Q: The target is a putative bacterial thiol peroxidase, and the binder is a nanobody.

Target: MTAPTKAPSAQVSSTTTQTDGYSTEPKILSVTPSLDTPVCDLQAHRFNDEAAQLPGDVVVMNVSMDLPFAINRFCLTGNVDHIKVLSDHRDGAFGLAYGVLIKELRLLARAIFVLDKNDVVRYVELVPEATTPPDYDAALGAARKLL

Starting nanobody: QVQLQESGGGLVAAGGSLRLSCAASGNISSIFVMGWYRQAPGKERELVASIFKVGLINYADSVKGRFTISRDNAKNTVYLAMASLKPEDTAVYYCAAAMRRRFDIGRQKPEDYDYWGQGTQVTVSS

This is the structural model for those sequences.
């Protein structure tokens, strides 16, 4: 019997993008319950700003259960264009695979995953309280160590 | 308080198999990661495998493909299935657990773990 050594693959959508095999670059997966809440809004904007300051070698993705239409509106009105903003709404496949789906609410727990260029998870944070932001500096530091 | 109790160690011939168990009890709802460390005589404890609350699994390079960590949440028990055992796997195996909400998976250290079992001896004869 073999246990997985890589981050699980999962199909997420706003343009049907998968979370693994997509690039050879390190990745930050920024997981939020919903972009329509203040903490999630700030989380997406903080990573958008930080992604603009990173070398071009790190891919930053926000994943939530928001519908793709709401995501598009969020990105356009907030000028969020340095990160990928993706939806797990259809099947919750990302949430199930990464162990962050809150089934009763059909929302994702707040979490950060940092993957290396081979899609191995190198850093994880699970934020237990919905109103508590993640440790942005720790996540960015973990990503920089992979460059 | 969390208590960890290992079992399943023993003497086995090279190429053989063993399955270690670690039962957790006490205030276990906040455990973020459980793992196995081992310590050979005269050496420092080294990480063997870890399993995170979110299901992520990490192995030391020396055991990849031979060892499998798994979890039974109903029994609050983590297992280490060890196959193709080698004499260099001889060590005391310790179960460990940590409650912090974040981990640098590639740089896990014994001091990152809050609770430890008493250890179980694994001896692989050549």

How does the starting design sit?

A: Its CDR3 loop runs along a target strand, making backbone hydrogen bonds to R122, V124 and L126, with salt bridges nearby. Binder residues F32, F52, V54 and L56, from CDR1 and CDR2, cover a hydrophobic patch around target V124 and L126. Numbering is sequential along each chain and follows no antibody scheme. All structures and binding changes here are computed predictions, not observations.

Q: What does the first step, R101P with G106Y in CDR3, do?

A: It ranks lower than the start. Binder R101 forms a salt bridge with target E125 and a backbone bond with L126, while G106 only grazes target R122. Proline lacks an amide hydrogen and may disrupt the backbone pairing, but the variant has no reliable pose to confirm that.

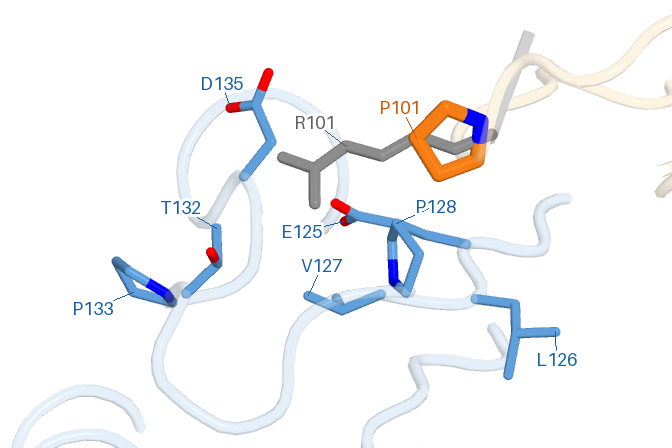
R101P near target E125, L126 and P128, with the old side chain gray, the new one orange and target residues blue. Dashes in these pictures mark polar contacts in a single prediction; the text goes by what most predictions agree on, which may be fewer bonds.

Q: What about F52P with I105K?

A: That pair is predicted to bind worse. Binder F52 and I105 both lie against target V124, and I105 also meets V121 and R122. The new placement is uncertain, but losing a ring and adding a charge plausibly suits this largely hydrophobic surface poorly.

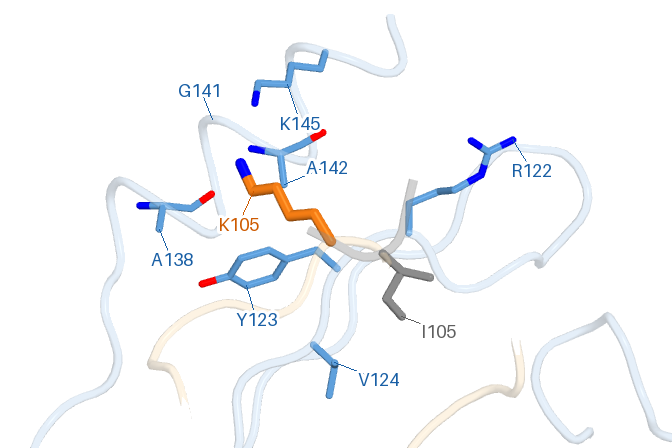
I105K, laid onto the earlier pose, near target R122, Y123 and V124.

Q: And F32K with F103Q?

A: It ranks lower, with no dependable pose. Binder F32 covers target V124 and L126, where lysine would probably be costly to bury. Binder F103 bonds to target V124 through its backbone, so glutamine's part is unclear.

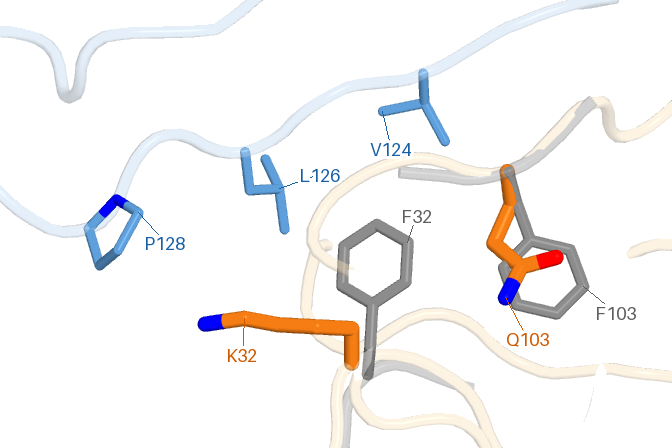
F103Q and F32K with target V124, L126 and P128.

Q: How do L56Y and F103L fare?

A: The variant is predicted to bind worse. Binder L56 nestles among target F113, V121 and V124, where tyrosine may be too bulky. Leucine at 103 could in principle keep the backbone bond, but no clear arrangement emerges.

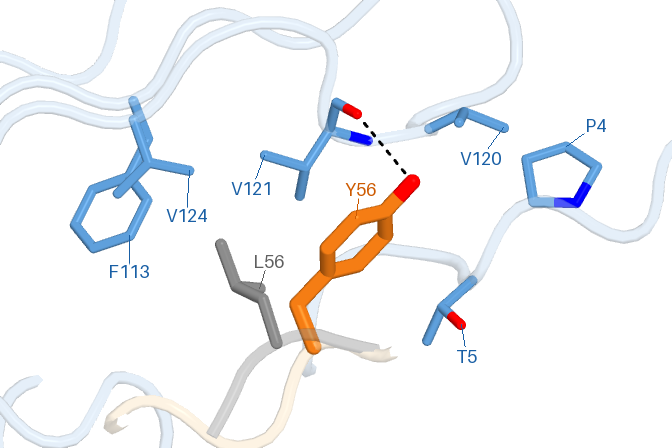
L56Y among target F113, V121 and V124.

Q: What happens with M34I and R102S?

A: This design ranks higher and becomes the running best, carrying both mutations forward. In CDR3, serine keeps arginine's contact with target Y123 and E125 but gives up the salt bridge to D135, which therefore seems dispensable. CDR1 position 34 has no stable target contact before or after. The contacts don't explain the gain, and either mutation could be responsible.

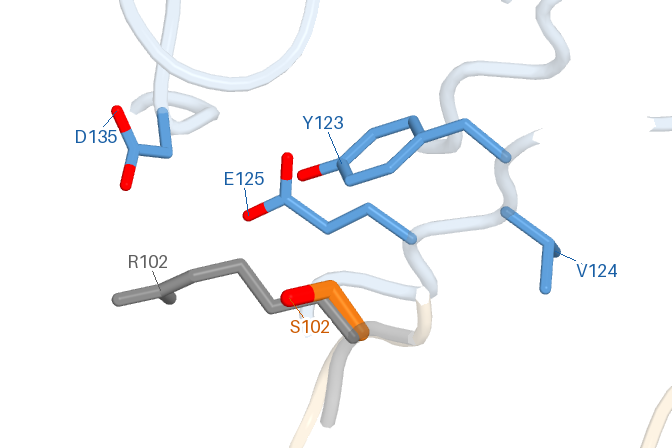
R102S beside target Y123, E125 and D135.

Q: From there, what about F103Y and R107Y?

A: They rank far lower. Binder F103 pairs with the backbone of target V124, and binder R107 sits near the similarly charged target K145. Removing that repulsion might sound helpful, yet the variant cannot be placed reliably, and the old contacts don't say why.

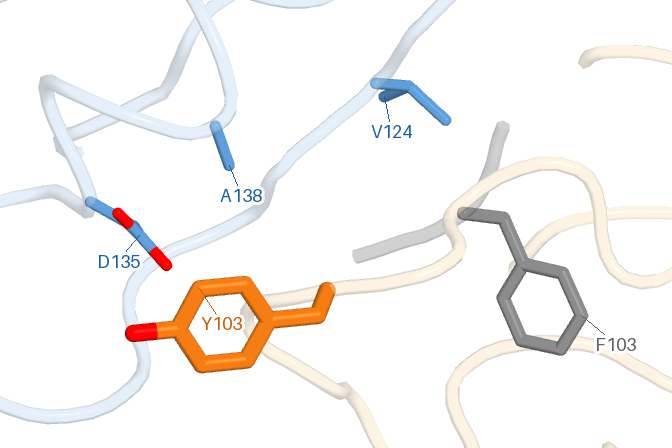
F103Y, laid onto the earlier pose, near target V124, D135 and A138.

Q: And Y59G with I105N?

A: Predicted binding is much worse, and the pose is unresolved. In the running best, CDR2's Y59 makes a backbone bond to target A3, and glycine may loosen that segment. Asparagine at 105 would put a polar group against target V121 and V124, probably a poor substitute for isoleucine.

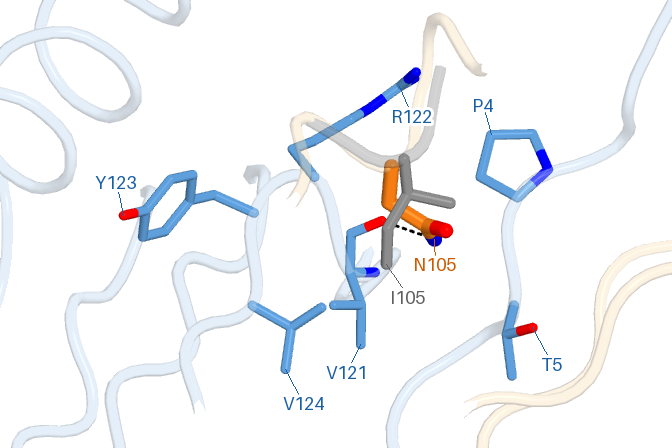
I105N near target V121, R122 and V124.

Q: What do R101Y and D104A give?

A: A design that ranks far lower and has no trustworthy pose. The mutations remove salt bridges from binder R101 to target E125 and from binder D104 to target K145. Whether the cost comes from lost charges or from the new side chains' shapes is open.

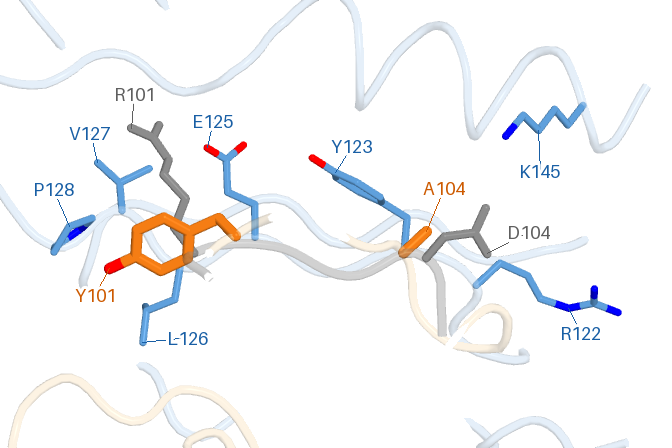
R101Y and D104A, laid onto the earlier pose, near target E125, P128 and K145.

Q: How about D104L with I105V?

A: This pair is predicted to bind better, and both join the running best. Leucine trades the salt bridge with target K145 for packing against Y123 and the helix residue A142, suggesting that this spot welcomes a hydrophobic side chain. Valine keeps the backbone bond to target R122 and the contact with V121, and now touches Y123 in place of V124. Their contributions can't be separated.

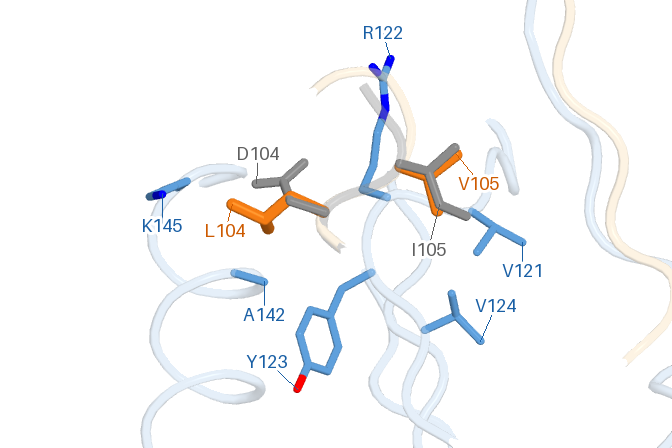
I105V and D104L with target V121, Y123, A142 and K145.

Q: What comes of F103I and V105R?

A: The design ranks lower, and it docks differently. Binder R105 now forms a salt bridge with target E125 and a backbone bond with L126, while binder I103 rests on target L126. Their former backbone bonds to target R122 and V124 are gone, so the loop seems to have slid to a less favorable alignment.

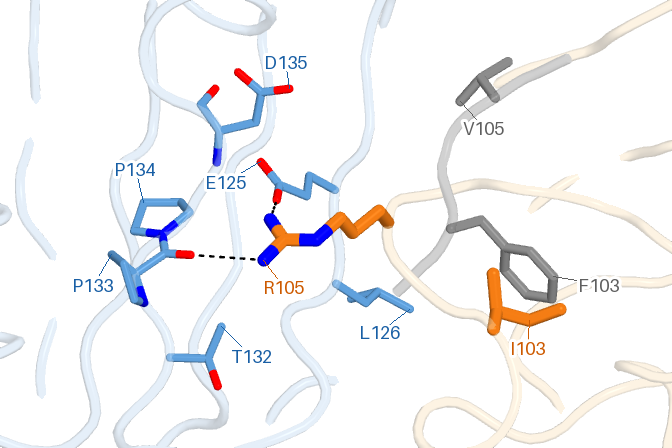
V105R and F103I near target E125, L126 and P133, with the old binder laid onto the new pose.

Q: And R101Y with V105I?

A: It is predicted to bind far worse, with no settled pose. Binder R101 lies against target P128 and bonds to L126, and a rigid ring may fit badly there. Isoleucine at 105 sits against target V121 in earlier designs, which makes tyrosine the likelier cause, though not a proven one.

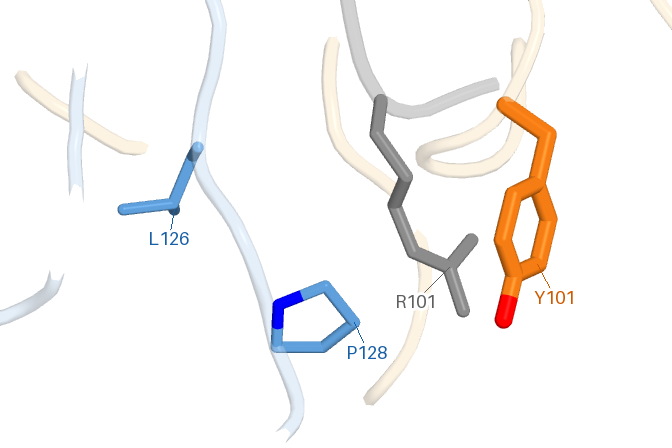
R101Y, laid onto the earlier pose, beside target L126 and P128.

Q: What about R101V and S102P?

A: Together they rank far lower. Binder S102 lies against target Y123 and E125, between the residues that bond to the target backbone at V124 and L126. A branched valine followed by proline may distort this stretch, although the new geometry is too uncertain to tell.

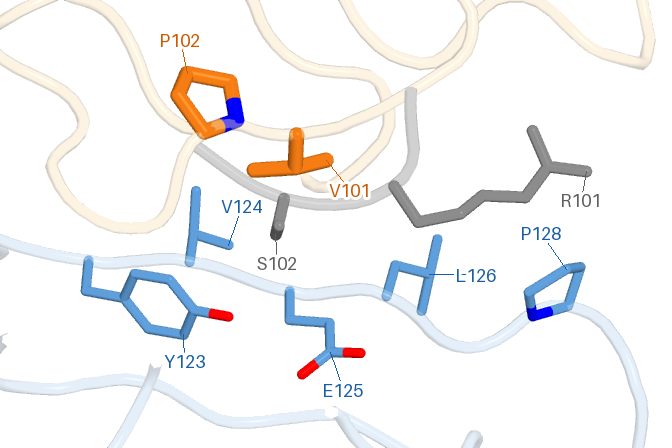
R101V and S102P, laid onto the earlier pose, along target Y123 to L126.

Q: How does the step with Y59S and F103M go?

A: It ranks higher, so the running best takes both. Binder S59 makes the backbone bond to target A3, which Y59 no longer holds steadily by this stage. Methionine keeps the backbone bond to target V124, while binder L104 loses touch with target A142. The regained bond may help, but neither mutation is tested alone.

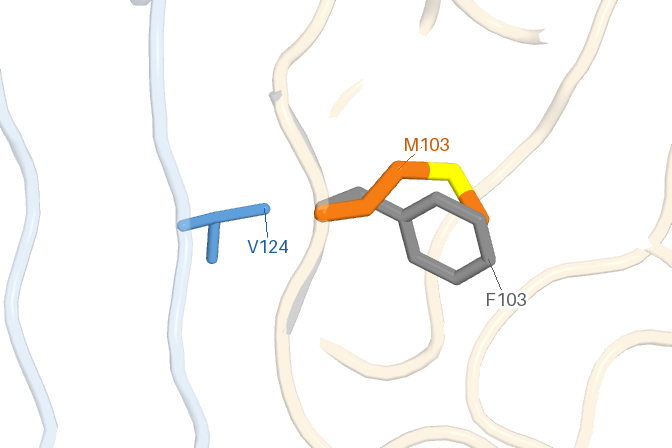
F103M beside target V124.

Q: And M103F with L104A?

A: Binding is predicted to be worse. Position 103 keeps its backbone bond, but alanine hardly reaches target Y123, which leucine covers. That loss may contribute, despite new contacts from binder L56 to target T5 and from binder R101 to target E125.

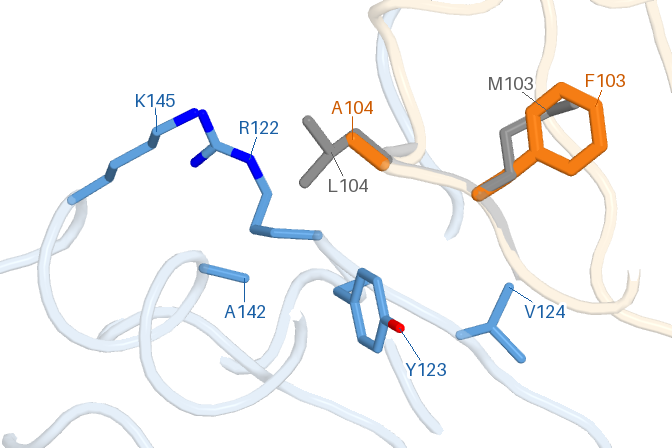
M103F and L104A near target R122, Y123 and V124.

Q: What do F32W and L56I do?

A: They rank much lower and leave the placement in doubt. Binder F32 lies on target V124 and L126, and binder L56 on target V121. Both replacements are hydrophobic, so the patch appears sensitive to size or branching too.

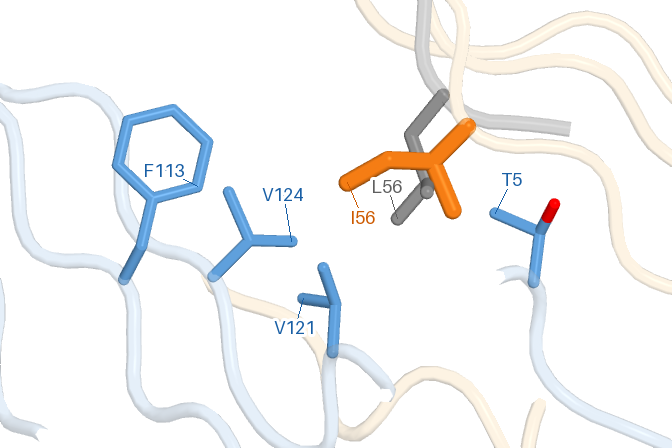
L56I with target T5, F113, V121 and V124.

Q: What about K53Q and R101A?

A: The ranking is essentially unchanged, and the running best stays. CDR2 position 53 touches target L126 with either side chain. Alanine at 101 loses arginine's contacts with target E125, P128 and P133 but retains the backbone bond to L126. This suggests that the backbone matters more here than the charge, and that proline, tyrosine and valine may instead pose problems of shape.

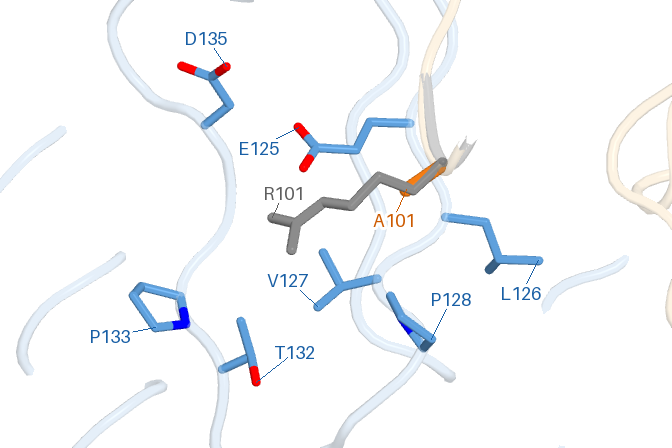
R101A near target E125, L126, P128 and P133.

Q: And S102P with G106E?

A: The variant is predicted to bind far worse and finds no convincing pose. Proline removes the serine that now hydrogen-bonds to target Y123, and it restricts the backbone. Binder G106 only brushes target T2, but glutamate could crowd the loop or cost it needed flexibility.

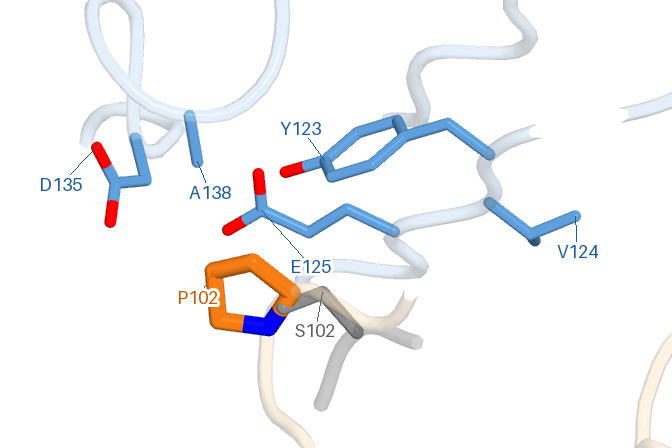
S102P near target Y123, V124 and E125.

Q: How do S102G and M103F compare?

A: They rank lower than the running best. Glycine loses serine's hydrogen bond to target Y123 and most of its packing, while position 103 stays bonded to target V124. Added contacts by binder F32, L56 and L104 apparently don't compensate. Both steps restoring F103 rank lower, but each also trims a neighbor, so methionine's advantage remains uncertain.

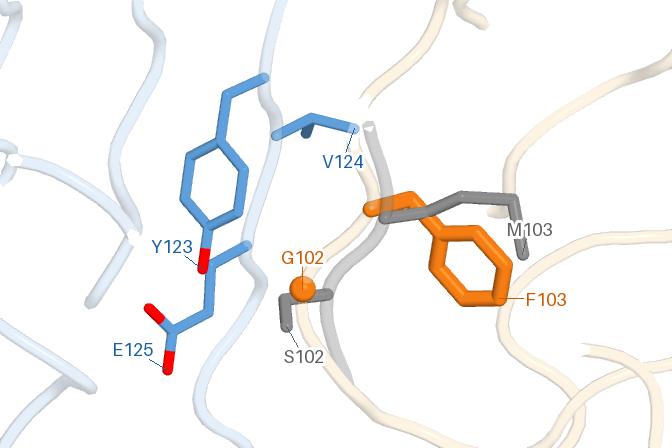
S102G and M103F along target Y123, V124 and E125.

Q: Which design is best overall?

A: The one carrying M34I, Y59S, R102S, F103M, D104L and I105V. It ranks far higher than the start, and its interface is predicted with moderate confidence.

Final nanobody: QVQLQESGGGLVAAGGSLRLSCAASGNISSIFVIGWYRQAPGKERELVASIFKVGLINSADSVKGRFTISRDNAKNTVYLAMASLKPEDTAVYYCAAAMRRSMLVGRQKPEDYDYWGQGTQVTVSS

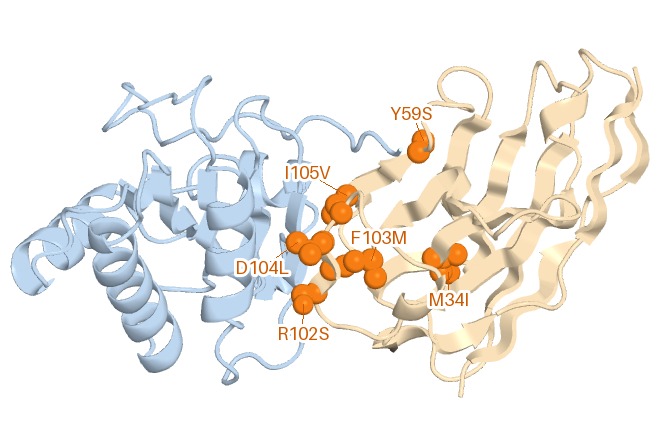
The whole final complex, with the target pale blue, the binder pale orange and side chains that differ from the start as orange spheres.

Q: What does this target want from a binder?

A: The predictions favor a CDR3 that pairs with the target strand, joining binder 101, 103 and 105 to the backbones of target L126, V124 and R122. Along it, they favor arginine or alanine at 101, a small polar serine at 102, perhaps methionine at 103, and aliphatic residues at 104 and 105 against target Y123 and V121. Individual salt bridges appear expendable. Alongside, binder F32, F52, V54 and L56 supply aromatic and aliphatic cover for the hydrophobic patch, while binder 57 to 59 hydrogen-bond to the target's N-terminal segment.

The predictions disfavor designs with proline at binder 52, 101 or 102, tyrosine at 101, polar or charged residues at 105, trimmed side chains at 102 or 104, or reshaped ones at 32 and 56. Because the mutations all come in pairs, each single-position preference is an inference.